Substitutions in a nanobody directed at a bacterial ribonuclease P protein

The target is the protein component of bacterial ribonuclease P: MFPKKYRLTKKEDFDRIYKNSYTYNLNYFRISILKNNLDKNRFCVVVSKKVSPLATDRNRIKRRLRYALFSNQAIFPTNIDLLIMVTNRNILNTKSADLQAEFLFLSKKLKNRS

The starting nanobody, numbered sequentially along its chain, is: QVQLVESGGGLVQPGGSLRLSCAASRSISSDDIVGWYRQAPGKERESVASHDDDGSTYYADSVKGRFTISRDNAKNTVYLQMNSLKPEDTAVYYCTTLDGFTNLVSWGQGTQVTVSS

Structure prediction before any mutation:
């Protein structure tokens, strides 16, 4: 059973993040970060239908990015909601190394902002 | 909320083996990503191994061939089998999960592994 307060899938949560977050535009996707009132982070990935009409493509991209977030957990602050929004079709042609390079770049931006 | 509790750490001689366990307070589903991180004194926390939601496993180069991650979803438990241990494997080992439904990230409190020279 999942408490509703931990679910980052409600429209209200997306609207809150969209209006109030710090946004980083990367080569293949956009990351929005906002503090939450939880004791844990939440990572969500959304892939636009503009990237591909095929759900299998979108689910594959979502899985690849969820892993990239998981493997780079240490670069993020605590107590945040993080949303990846993918609208750029060029992500379909990327390899895992390309995504890892994006998170290396992001880590430098996160350190400079503090 | 999900709680993760690691066990199985301890003191071991170089070349030895340990098996770490991570008990989750809730069901671990096949849609979850599970993994192990470690932090050695004076170093940043680093990913060691993960078990992806499609069944793929990943390992840091420094442990590849020596460590094996597995999970038993029926027991809500994640394992890390560590063989051929070296002094540089000395660290606090953390279990971590990314919930496939809630997107919630969870960390355990850690278990100490010490490999004496």
């Amino acid at each position: 059973m999942f408490p509703k307060k931990y679910r980052l899938t409600k429209k209200e949560d997306f609207d809150r993040i969209y209006k109030n977050s710090y946004t980083y535009n990367l080569n293949y996707f956009r990351i929005s970060i906002l503090k939450n009132n939880l004791d844990k982070n939440r990572f969500c990935v959304v892939v636009s239908k503009k990237v591909s009409p095929l759900a299998t493509d979108r689910n594959r991209i979502k899985r690849r990015l969820r892993y990239a977030l998981f493997s780079n957990q240490a670069i993020f602050p605590t107590n945040i909601d993080l949303l990846i929004m993918v609208t750029n079709r060029n992500i379909l042609n990327t390899k895992s190394a390309d995504l890892q390079a994006e998170f290396l770049f992001l880590s430098k931006k996160l350190k400079n902002r503090s | 909320q999900v709680q993760l509790v690691e066990s199985g750490g301890g003191l071991v001689q170089p070349g030895g083996s340990l098996r770490l366990s991570c008990a989750a307070s809730r069901s671990i589903s096949s849609d979850d990503i599970v993994g192990w991180y470690r932090q050695a004194p004076g170093k940043e926390r680093e990913s060691v191994a993960s078990h992806d939601d499609d069944g793929s496993t990943y390992y840091a180069d420094s442990v590849k061939g020596r460590f094996t991650i597995s999970r038993d979803n029926a027991k809500n438990t994640v394992y890390l089998q560590m063989n051929s241990l070296k002094p540089e494997d000395t660290a606090v080992y953390y279990c971590t999960t990314l919930d496939g439904f809630t997107n919630l990230v969870s960390w355990g409190q850690g278990t100490q592994v010490t490999v004496s020279s």

All structures and effects described here come from computation, and none has been measured experimentally.

The first variant carries D54N, L98Q and S106V. Nanobody L98, in CDR3, rests against target F43, R66 and F70, while S106 grazes target K40 and D54 has no steady partner. The modelled interaction becomes much weaker, with no reliable binding pose. A polar amide may suit the aromatic surroundings of position 98 poorly.

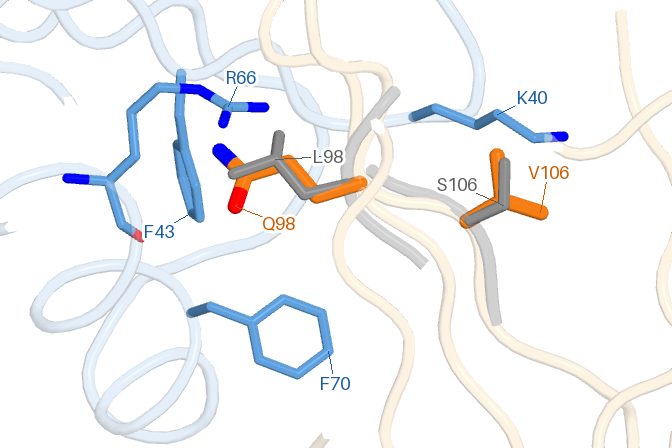
L98Q and S106V overlaid on the earlier pose near target K40, F43, R66 and F70, with old side chains gray, new ones orange and target residues blue. Only one of the repeated predictions is pictured each time, with dashes for its possible hydrogen bonds; the text counts only contacts that most of the models share.

The starting design next receives D52N, T97R and S106N. D52, in CDR2, lies against target Y67; T97 and S106, in CDR3, only brush target F70 and K40. A much weaker interaction is predicted, and the nanobody cannot be placed with confidence. Arginine may be unwelcome near so basic a surface.

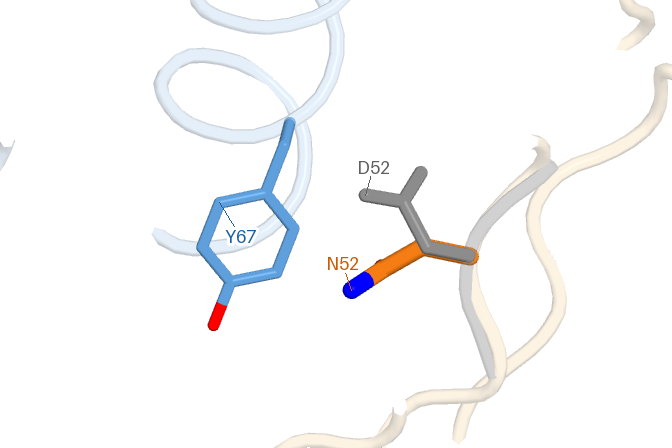
D52N overlaid on the earlier pose beside target Y67.

T96V, L98I and L104A all alter CDR3. T96 contacts target F70 and hydrogen-bonds to target Q73, while L104 meets target Y6 and K40. The modelled interaction weakens sharply, leaving no dependable pose. Valine lacks threonine's hydroxyl, isoleucine reshapes the side chain facing target F43, and alanine offers little surface; any of these could contribute.

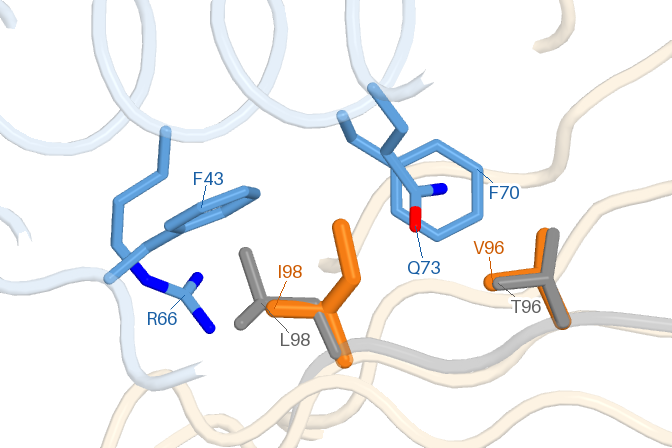
L98I and T96V overlaid on the earlier pose near target F43, R66, F70 and Q73.

Another variant combines I33L, D52N and L104V. I33, in CDR1, sits against target R66 and F70, D52 against target Y67, and L104 against target Y6 and K40. The modelled interaction gets stronger, and this becomes the working design. L33 and N52 keep their partners, and V104 additionally reaches target F2 and R42. Nanobody V2 and T102 gain contacts with target F2 and R7, respectively. A closer fit to the target's N-terminus may explain the gain, though no substitution is tested alone.

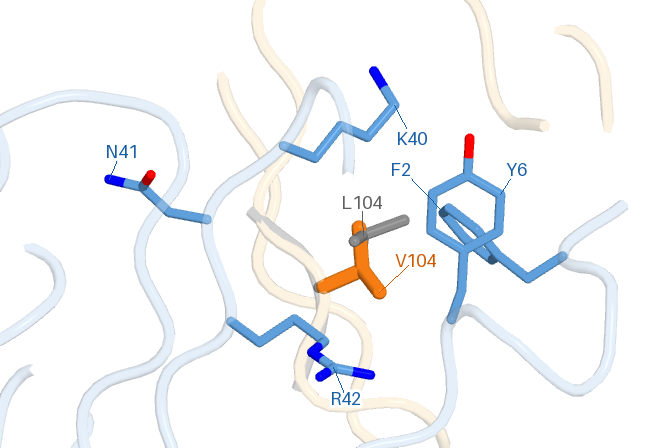
L104V with target F2, Y6, K40, N41 and R42.

L33E, N52D and D53E make the working design more acidic. L33 touches target R66 and F70, N52 touches target Y67, and D53 lies against target R63 and forms a salt bridge with target R66. The predicted interaction is far weaker and the pose uncertain. Despite the nearby arginines, a carboxylate at 33 probably makes a poor neighbour for target F70.

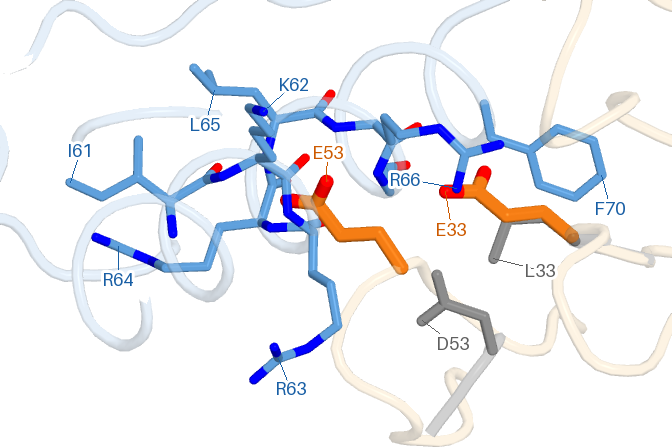
D53E and L33E overlaid on the earlier pose near target R63, R66, Y67 and F70.

D53Q, G100S and F101R change that salt-bridging aspartate, a glycine grazing target R66, and a phenylalanine resting on target R7. A stronger modelled interaction results, and all three are carried forward. Q53 keeps its contact with target R63 but loses the bridge, S100 remains peripheral, and R101 only brushes target T9. Meanwhile, nanobody L98 gains contact with target F43, and the backbone of D99 hydrogen-bonds to target R66. A better-seated CDR3 may outweigh the lost contacts.

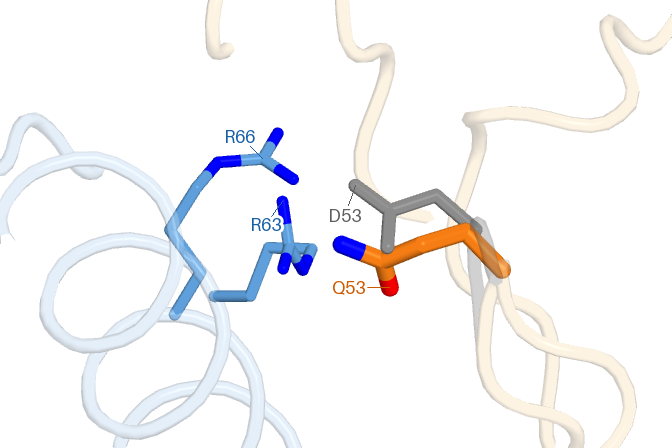
D53Q with target R63 and R66.

G35L and R101M replace residues that scarcely meet target F70 and T9, respectively. The modelled interaction gets much weaker. L35 does reach target F70 and S71, while M101 stays peripheral. However, nanobody S50 trades its contact with target F70 for a hydrogen bond to target Y67, and Y37 loses its bond to the backbone of target Q73, although W107 gains one to that residue. The leucine seems to crowd the target helix.

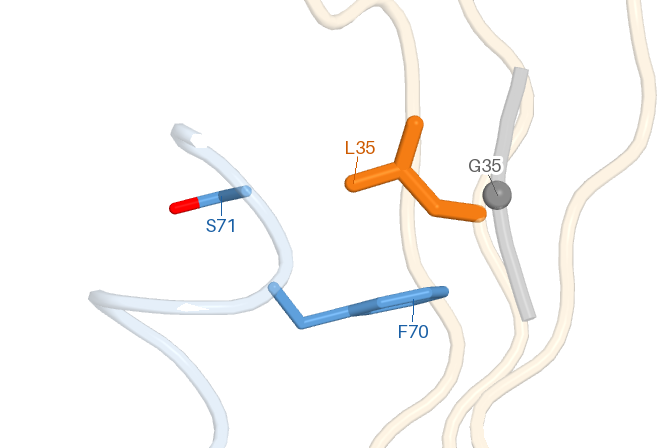
G35L with target F70 and S71.

T97G and S106G remove CDR3 side chains that lightly touch target F70 and K40. The interaction is weaker in the model. G106 has no steady contact, and the bond from nanobody D99 to target R66 disappears. Two added glycines may leave the loop too flexible.

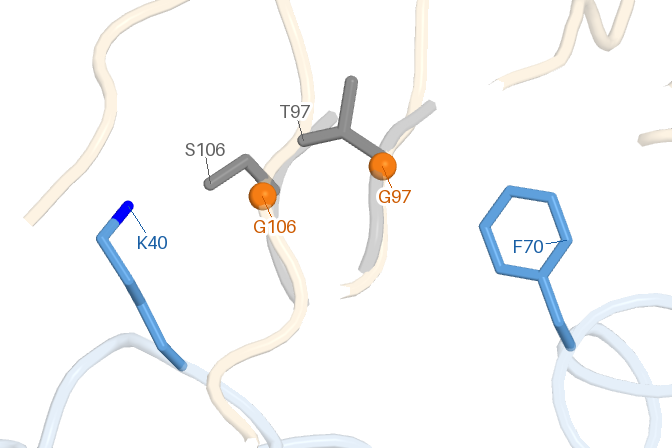
T97G and S106G with target K40 and F70.

In the variant with D31S, Q53E and V104L, the original residues respectively graze target R66, contact target R63, and lie among target Y6, K40 and R42. The modelled interaction is essentially unchanged, so the working design stands. E53 restores a salt bridge to target R66, L104 keeps valine's partners, and the nanobody's N-terminus gains contacts, but D99 loses its backbone bond. Gains and losses may cancel.

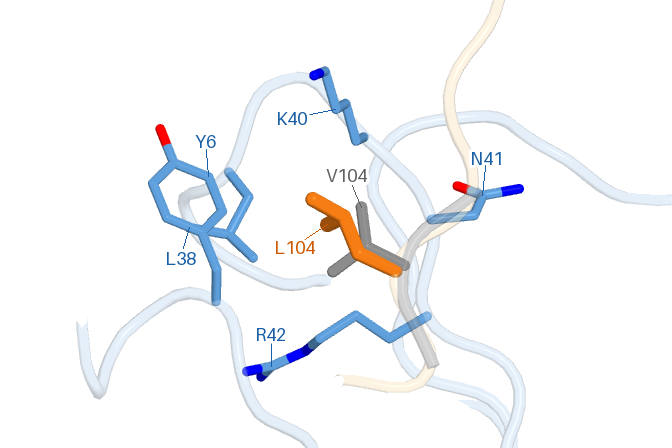
V104L with target Y6, L38, K40, N41 and R42.

Y58I and L98P replace the CDR2 tyrosine lying on target Y67 and the leucine against target F43, R66 and F70. The predicted interaction weakens greatly, and no trustworthy pose emerges. Isoleucine gives up an aromatic pairing, while proline restricts the backbone and removes its hydrogen-bond donor. Either could be responsible.

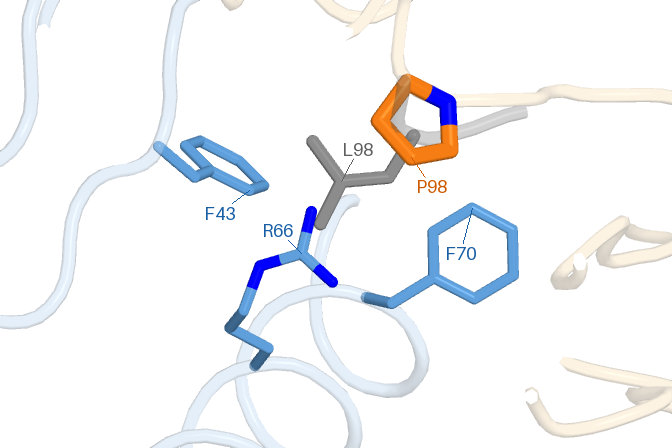
L98P overlaid on the earlier pose near target F43, R66 and F70.

T96V, T97S and L98F alter consecutive residues that all touch target F70, T97 only lightly, with T96 also bonded to target Q73. The modelled interaction gets weaker. F98 retains leucine's partners and S97 stays marginal, but V96 loses the hydrogen bond, and nanobody D99 loses its bond to target R66. The larger ring apparently does not compensate.

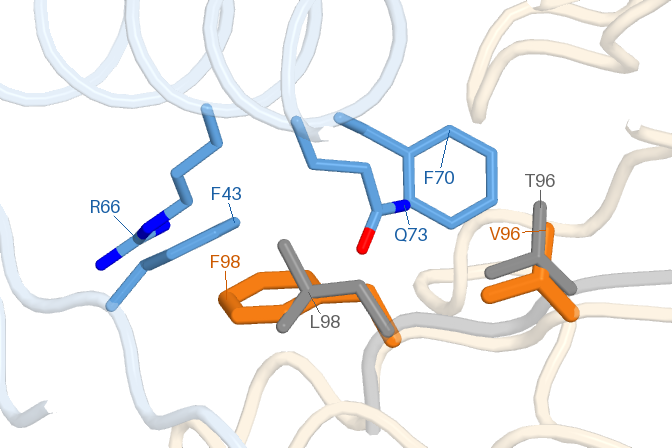
L98F and T96V with target F43, R66, F70 and Q73.

D99N, T102K and S106G come next. D99 bonds through its backbone to target R66, T102 contacts target R7 and pairs backbones with target L8, and S106 brushes target K40. The result is a much weaker modelled interaction. N99 keeps its bond and G106 has no steady partner. K102 still touches target R7, but both it and nanobody N103 lose their bonds to target L8. Repulsion between lysine and arginine may displace the loop.

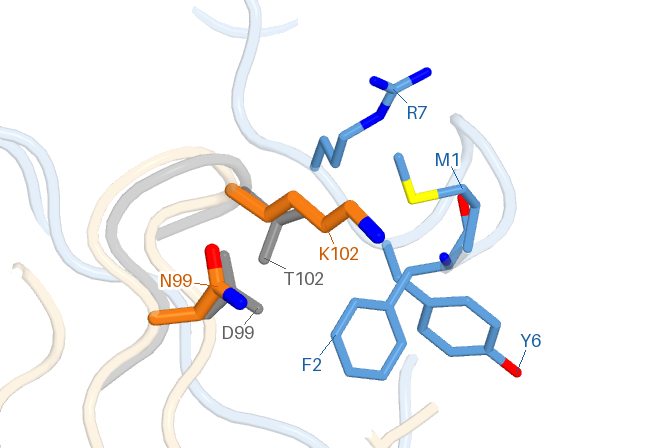
T102K and D99N with target M1, F2, Y6 and R7.

R26Y and D99Q change a CDR1 arginine grazing target F2 and the aspartate whose backbone bonds to target R66. The modelled interaction strengthens, and both enter the working design. Y26 only brushes target M1, while Q99 exchanges the backbone bond for contact with target F2. The longer, neutral glutamine may suit that ring, although removing arginine from beside a basic target could also help.

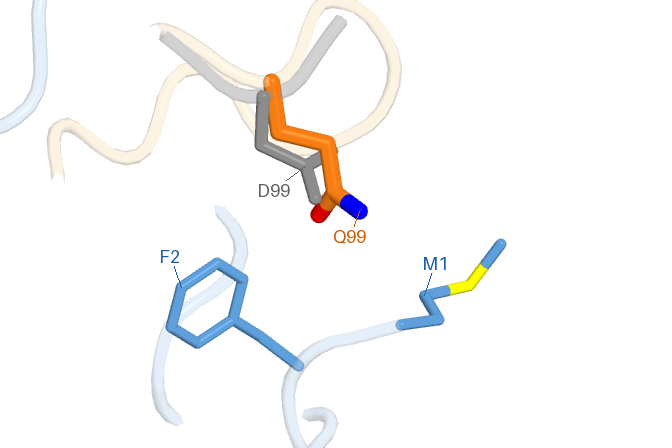
D99Q with target M1 and F2.

T97Y and N103Y introduce two rings into CDR3. T97 grazes target F70, whereas N103 contacts target F43 and C44 and hydrogen-bonds to the backbones of target L8 and F43. A far weaker interaction is computed. Y97 makes only light contacts. Y103 touches more of the target and keeps the F43 bond, but positions 102 and 103 both lose their bonds to target L8. Extra bulk seems a poor substitute for asparagine's well-placed amide.

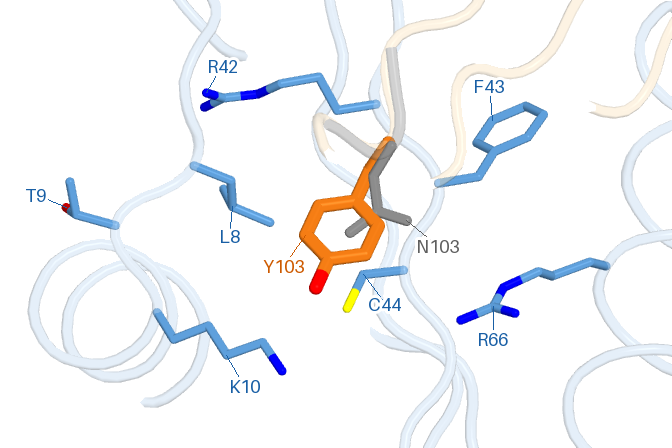
N103Y with target L8, T9, K10, R42, F43, C44 and R66.

G35E and Y58R replace the glycine close to target F70 and the tyrosine against target Y67. The modelled interaction gets much weaker. R58 hardly reaches target Y67. E35 meets target F70, but nanobody S50 loses that ring and Y37 loses its bond to target Q73. The same losses accompany G35L, which suggests that position 35 has little room.

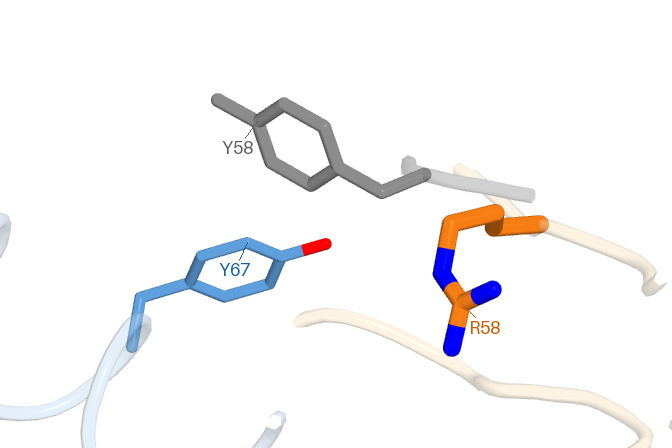
Y58R with target Y67.

L33Q, S50L and L98P all involve residues resting on target F70, with L33 also touching target R66 and Y67, and L98 target F43 and R66. The predicted interaction is much weaker, with no credible pose. Polarity at 33, bulk at 50 and proline at 98 could each disturb the fit around that ring.

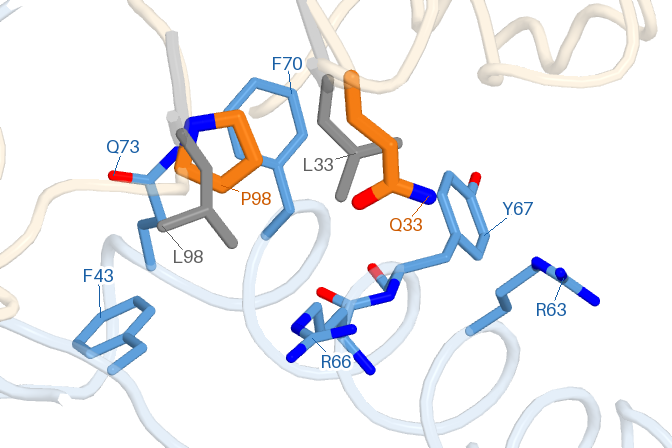
L33Q and L98P overlaid on the earlier pose near target F43, R63, R66, Y67, F70 and Q73.

The best design overall carries R26Y, I33L, D52N, D53Q, D99Q, G100S, F101R and L104V. Its modelled interaction is much stronger than that of the start, and its interface is confidently predicted. Its sequence is: QVQLVESGGGLVQPGGSLRLSCAASYSISSDDLVGWYRQAPGKERESVASHNQDGSTYYADSVKGRFTISRDNAKNTVYLQMNSLKPEDTAVYYCTTLQSRTNVVSWGQGTQVTVSS

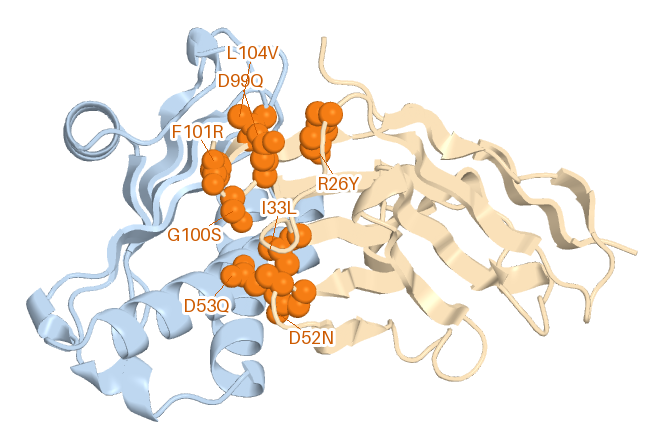
The final complex, with the target pale blue, the nanobody pale orange and the changed side chains as orange spheres.

For this target, the predictions favor a snug hydrophobic fit around target F43, Y67 and F70, supplied by nanobody leucines at 33 and 98 and tyrosine at 58, with small residues at 35 and 50. Nanobody Y37 and the hydroxyl of T96 hydrogen-bond to the target helix around Q73. In CDR3, T102, N103 and V105 pair with the backbones of target L8, F43 and N41, respectively. Valine or leucine at 104 fits beside target Y6, and glutamine at 99 meets target F2. Neutral glutamine serves at 53, so a salt bridge there appears optional.

Because the substitutions come in groups, each preference is an inference. The predictions discourage polar residues at 33, replacing L98, enlarging 35 or 103, placing lysine beside target R7, and adding glycines to CDR3. Extra contact appears to be of little use when it costs hydrogen bonds to the target's backbone.